User: The target is a ClpX-type ZB domain-containing protein from Clostridia.

Target sequence: MPHCKKCGRPLEPIEIALTKKLINRASTEYMCLTCLSDFFKVSEQLLLDKAEEFRKQGCGLFTSFPQ

Starting nanobody, numbered sequentially: QVQLQESGGGLVQAGGSLRLSCAASGNTFDLFGMGWYRQAPGKERELVASITDFLGTNYADSVKGRFTISRDNAKNTVYLQMNSLKPEDTAVYYCAASESGGIYAYKGNEEEYDYWGQGTQVTVSS

A model of the two together, with the target as the first chain:
């Protein structure tokens, strides 16, 4: 099970996809939503909203998640 | 697979303006980060401008206020509007695309750019 490289908590698939999309597609180290929010200085809700936008636009990183 | 084709280069006098276009092929090109690079003879290739959906636009200090990157997703095209051109802007300009479009593409790390155009020459005479 992947864990956040910053805080160590277990990761959901959307957090892995957001790390790959927003930082490095080839990354094998990932950050949770809270740590991504802190890193980019944006709200967690903004990140979730962006993930949904990426999914709607056809980004493969986000199209395999359950609703 | 994405193919990139630059156009709009040429010879222009100092103080003039030029608009570069980069057309991307295919329907998989909707969320890529896009960048313009340039390489003058004998120099290393450098980022001129990048545009990403999440982080917006980034510019090299040498072109801030003079160059503008923009994109038209309906046409799969990215533009570089170059105003107040100087002889030191003379270079081959390359369009590049990054599938991630993340922070390292925004910052201009060349390793983050997966696809490259063949380049278009811009020559600014004094």
């Amino acid at each position: 099970m992947p864990h956040c490289k910053k805080c160590g908590r277990p990761l959901e698939p959307i957090e892995i996809a957001l790390t790959k999309k927003l930082i490095n597609r080839a990354s094998t180290e990932y950050m949770c939503l809270t740590c991504l929010s802190d890193f980019f200085k944006v709200s967690e809700q903004l990140l979730l909203d962006k993930a949904e936008e990426f999914r709607k636009q056809g980004c493969g990183l986000f199209t395999s998640f359950p609703q | 697979q994405v193919q990139l084709q630059e156009s709009g280069g040429g010879l222009v006098q100092a103080g003039g303006s030029l608009r570069l276009s980069c057309a991307a092929s295919g329907n998989t090109f909707d969320l890529f980060g896009m960048g313009w690079y340039r390489q003058a003879p004998g120099k290393e290739r450098e980022l001129v401008a990048s545009i990403t959906d999440f982080l917006g636009t980034n510019y090299a200090d040498s072109v801030k206020g003079r160059f503008t990157i923009s994109r038209d997703n309906a046409k799969n095209t990215v533009y570089l509007q170059m105003n107040s051109l100087k002889p030191e802007d003379t270079a081959v300009y390359y369009c590049a695309a990054s599938e991630s479009g993340g922070i390292y593409a925004y910052k201009g790390n060349e390793e983050e750019y997966d696809y490259w155009g063949q380049g278009t020459q811009v020559t600014v005479s004094s």

Model: The structures and binding outcomes here are all predictions, with no experimental measurements behind them.

User: What does the first step, F32S in the binder's CDR1, do?

Model: The starting design cannot be placed reliably on the target, so F32 has no known partners. The change is predicted to weaken binding. The variant cannot be placed either, leaving the result unexplained, and the start remains our reference, the best design so far.

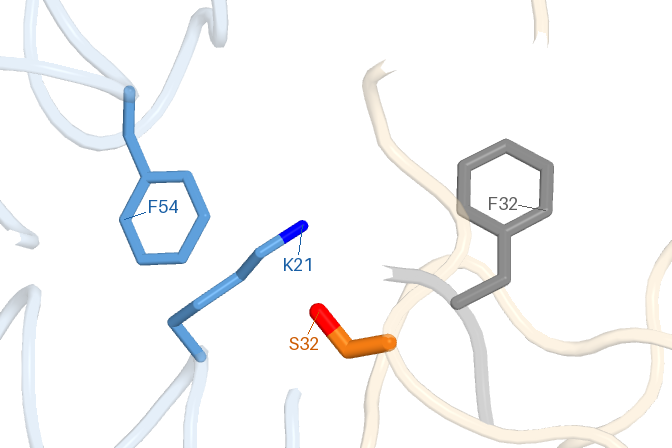
F32S is shown near target K21 and F54, with the old side chain gray, the new one orange and target residues blue. Dashes in these pictures mark polar contacts in a single prediction; a bond that most other predictions lack is treated as absent in the text.

User: What about L55D in CDR2?

Model: The partners of L55 are likewise unknown. Predicted affinity decreases, and no dependable structure emerges to show why.

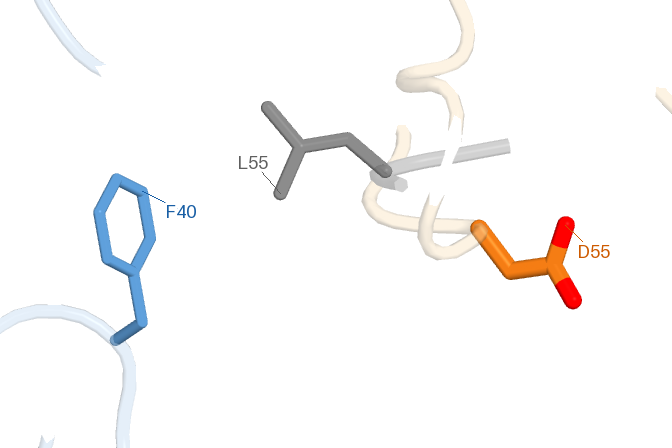
L55D is shown beside target F40.

User: And F54L/L55D together?

Model: Neither CDR2 residue has assignable contacts. The pair scores about level with the reference, which stays. Placement is still uncertain, though leucine at 54 may offset the aspartate's cost.

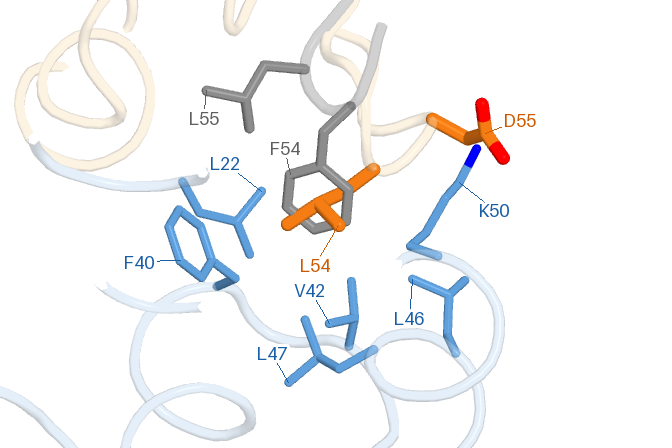
F54L/L55D is shown with target L22, F40, V42, L46, L47 and K50.

User: What happens with F32S/Y104V?

Model: This replaces aromatic residues in CDR1 and CDR3, both without known partners. The variant is superior by the score and becomes the reference. It settles into a defined position, where V104 forms a backbone hydrogen bond with target I23 and rests against N24, while S32 grazes target K21. Since F32S alone was unfavorable, Y104V probably drives the gain, alone or in concert with it. Valine favors an extended backbone, which may suit this pairing.

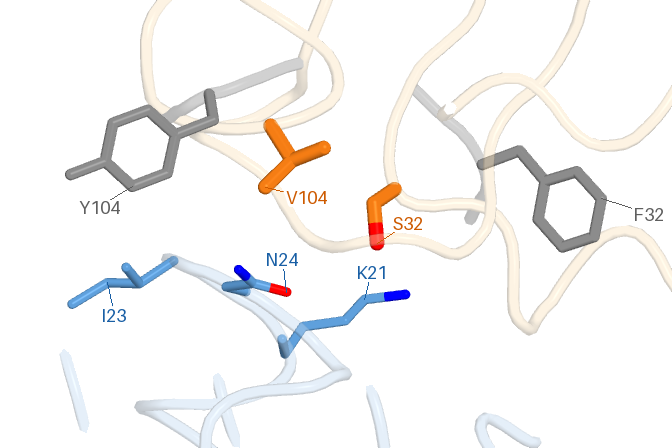
F32S/Y104V is shown with target K21, I23 and N24.

User: From there, how does F29S/F54Y/I103L/V104L fare?

Model: Binder F29 lies against target Q57 and G58, and binder F54 fills a largely hydrophobic patch of target L22, F40, V42, L46, L47 and K50. I103 pairs with the backbone of target L22 and I23 and nestles against I23, F39 and F40, while V104 continues the pairing. Predicted affinity decreases sharply, so the reference stays. The defined placement is lost, perhaps through reshaped hydrophobic contacts, but no single change can be blamed.

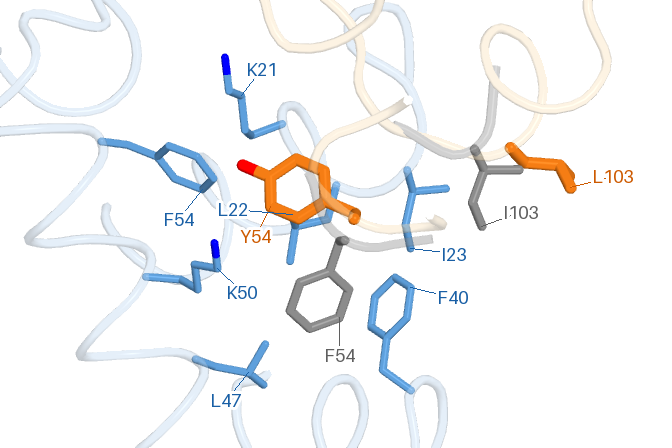
F54Y and I103L are shown with target residues including L22, I23, F40 and K50.

User: What about Y106L/E112Y in CDR3?

Model: Neither original residue touches the target consistently. Predicted binding is essentially unchanged, and the pair is not kept. L106 makes no lasting contact and Y112 only brushes target N24, which suggests both are peripheral.

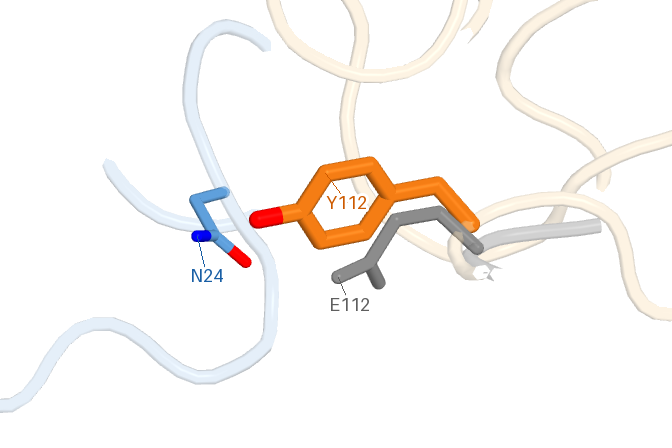
E112Y is shown near target N24.

User: What does F54L do alone?

Model: The binder's ring covers the patch around target L22 and F40. The change is predicted to weaken binding greatly and is dropped. The binder no longer docks reliably, so in this design the smaller leucine may bury too little surface.

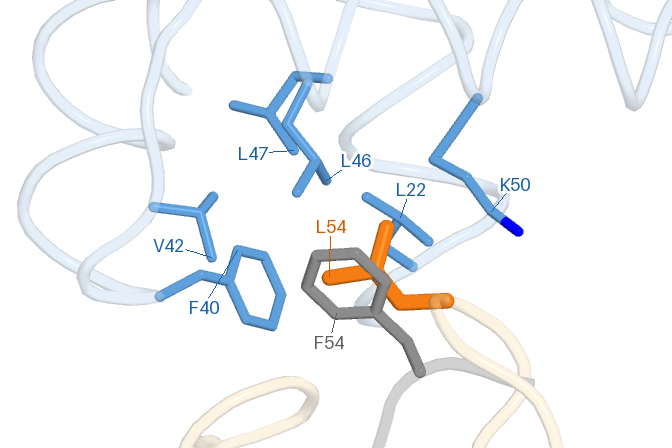
F54L is shown with target L22, F40, V42, L46, L47 and K50.

User: And D30Y/F54N/S100E/I103P?

Model: D30 hydrogen-bonds to the backbone of target G60, S100 pairs with that of target R25, and binder F54 and I103 supply hydrophobic contacts. This variant is far inferior by the score and has no clear placement. Asparagine is polar for that patch, and proline lacks the amide hydrogen used in backbone pairing, so either could contribute.

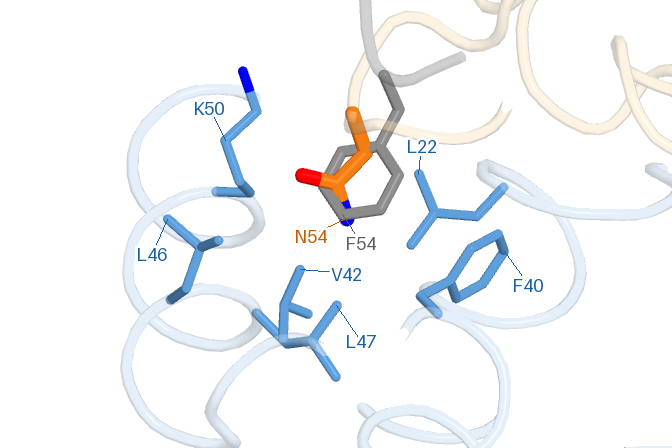
F54N is shown against the target patch around L22, F40 and L46.

User: How does L55D behave in the current reference?

Model: Here L55 leans on target F40. Predicted affinity decreases steeply, and the docked arrangement becomes uncertain. A carboxylate is plausibly costly beside that aromatic ring, at least as the loop sits in this design.

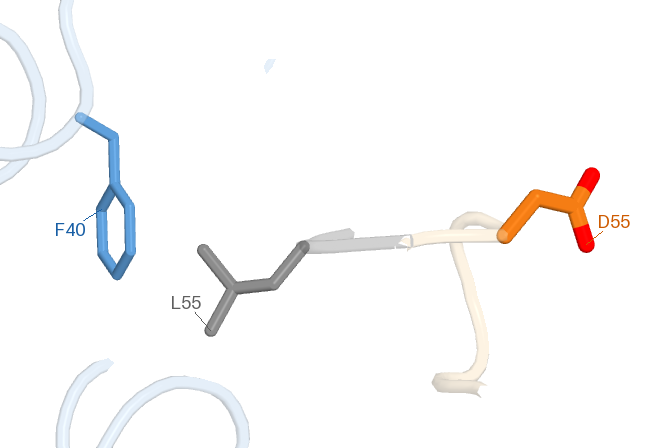
L55D is shown next to target F40.

User: What about F54L/E112Y?

Model: Binder F54 occupies the hydrophobic patch, while E112 has no regular partner. The pair is predicted to weaken binding severely. No reliable complex results, as with F54L alone, so E112Y apparently offers no rescue.

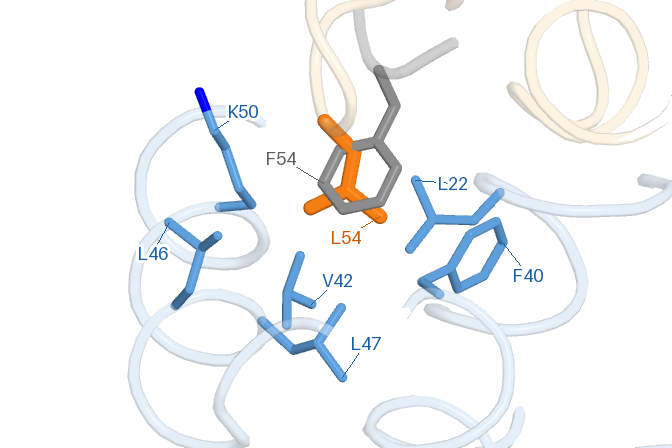
F54L is shown facing the target patch around L22, F40 and L47.

User: What comes of D30Q/E99Q/S100H/G101T?

Model: D30 and S100 bond to the target backbone at G60 and R25. E99 skims target R25, and G101 lies lightly along target K20, K21 and I23 through R25. The variant is much inferior by the score, with no trustworthy placement. A branched threonine may crowd the space glycine occupied, though this step does not isolate it.

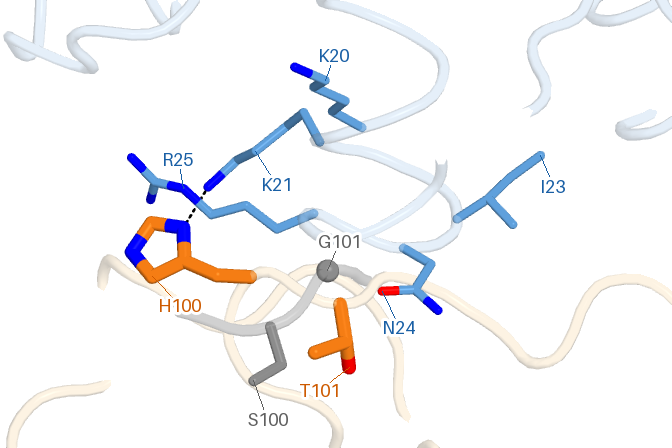
S100H and G101T are shown with target K20, K21, I23, N24 and R25.

User: And L31F/F54Y?

Model: The backbone of L31 in CDR1 hydrogen-bonds to target K21, and binder F54 sits in its patch. Predicted affinity decreases greatly, leaving the F32S/Y104V design as the reference. The new contacts cannot be assigned. A buried tyrosine hydroxyl could be the problem, as could extra bulk at 31.

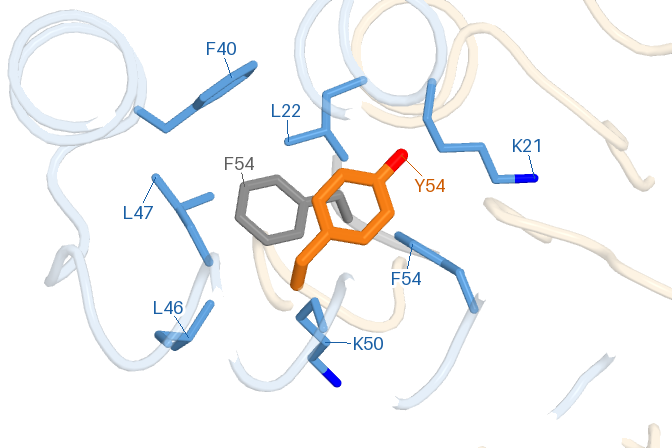
F54Y is shown with target residues including K21, L22, F40 and K50.

User: What does F54L/L55D/E99D/Y106L do?

Model: Binder F54 covers the patch, L55 meets target F40, E99 grazes target R25, and Y106 has no stable contact. The combination is predicted to strengthen binding greatly and becomes the reference.

L54 keeps target L22, F40 and K50, D55 and L106 have no persistent partners, and D99 still only grazes R25. The unchanged binder D53 gains a salt bridge with target K21, a backbone hydrogen bond to target K50 and contact with target F54. CDR2 may have reseated so that D53 engages and D55 avoids burial. F54L and L55D were each very unfavorable in the previous reference, so their effects depend on context, but the credit cannot be divided among the four changes.

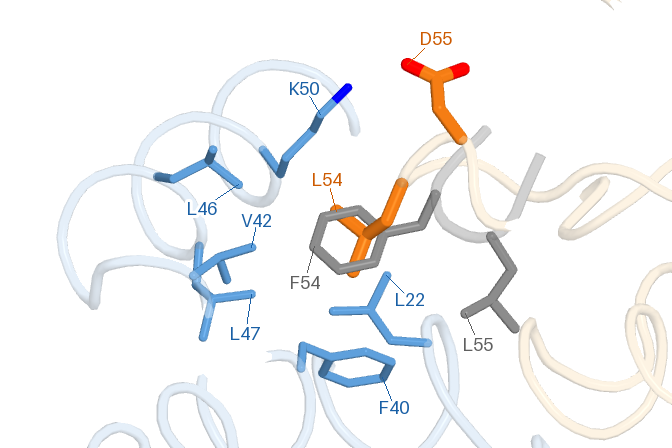
F54L and L55D are shown with target L22, F40, V42, L46, L47 and K50.

User: How about D30N/S32A/D53R/G102Y?

Model: D30 and S32 hydrogen-bond to the backbone of target G60 and K21, respectively. D53 holds the salt bridge, and G102 pairs with the backbone of target K21 and L22. By the score this variant is far inferior, and it loses its defined position. Arginine may repel K21, alanine removes a bonding hydroxyl, and tyrosine may not fit at 102, but these effects are not separated.

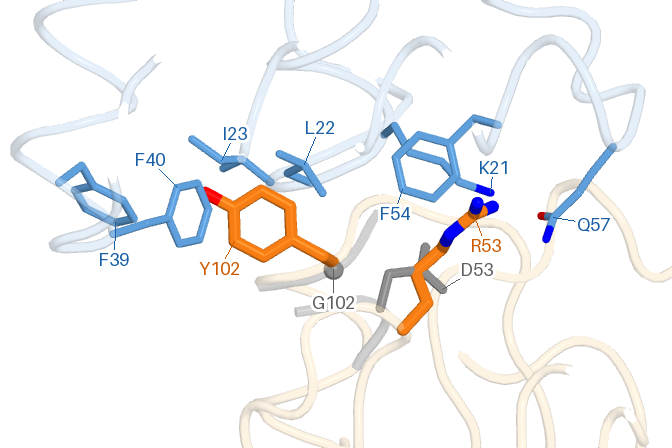
D53R and G102Y are shown with target residues including K21, L22, F40 and F54.

User: What about F29S alone?

Model: F29 rests on target Q57 and G58, and its backbone bonds to target K21. Predicted affinity increases, making this the reference. S29 retains the K21 bond and the G58 contact and adds a hydrogen bond to the G58 backbone, although the D53 salt bridge is no longer seen. A small polar side chain seems to suit the accessible backbone at this glycine.

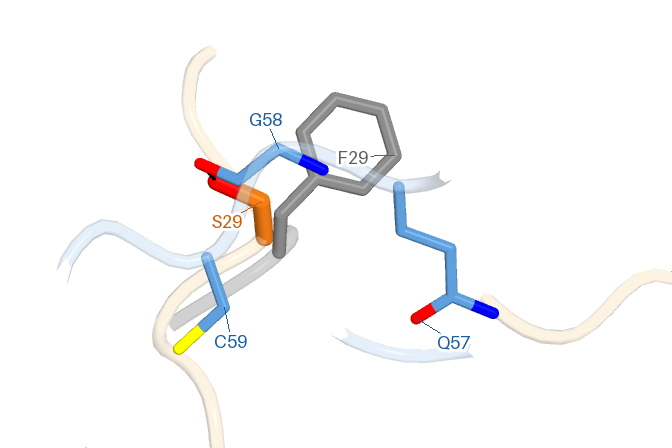
F29S is shown with target Q57, G58 and C59.

User: And D53P/L54R/G101N/I103M?

Model: D53 contacts target K50 and F54, L54 and I103 meet the hydrophobic surface around target F40, and G101 skims target K20 through R25. The set is predicted to weaken binding substantially and is not kept. Without a dependable structure the cause is uncertain, though charge in the patch or crowding at 101 is plausible.

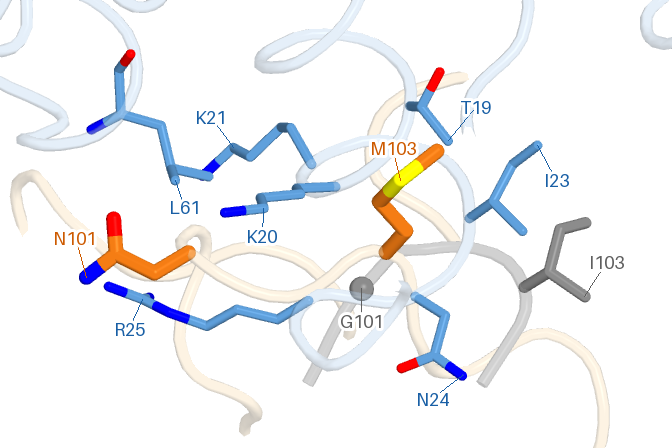
G101N and I103M are shown with target residues including K20, K21, I23 and R25.

User: Which design is best overall, and what does this target want?

Model: The best carries F29S/F32S/F54L/L55D/E99D/Y104V/Y106L and is far superior to the start by the score.

Its sequence: QVQLQESGGGLVQAGGSLRLSCAASGNTSDLSGMGWYRQAPGKERELVASITDLDGTNYADSVKGRFTISRDNAKNTVYLQMNSLKPEDTAVYYCAASDSGGIVALKGNEEEYDYWGQGTQVTVSS

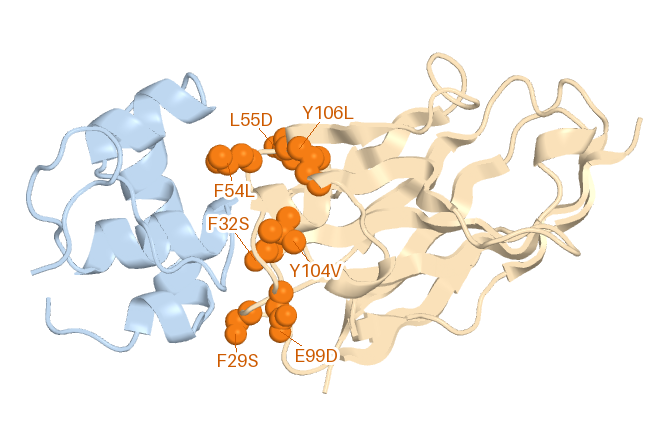
The final complex is shown with the target pale blue, the binder pale orange and the changed side chains as orange spheres.

The predictions favor a CDR3 that pairs backbone to backbone with target K21, L22, I23 and R25, using S100, G102, I103 and V104. The favored loop has glycines at 101 and 102, followed by branched hydrophobic residues, with I103 reaching target F39 and F40.

In CDR2, they favor a nonpolar residue at 54 against target L22, F40 and K50, with D53 alongside. Leucine at 54 and aspartate at 55 bring a predicted gain only within the set that includes D99 and L106, so those are best kept together. In CDR1, small polar side chains at 29, 30 and 32 bond to the target backbone at G58, G60 and K21.

The predictions argue against making F54L or L55D alone. They also disfavor polar or charged residues at 54, larger residues at 100 through 102, and replacing D53 or I103, though that evidence comes only from combined changes.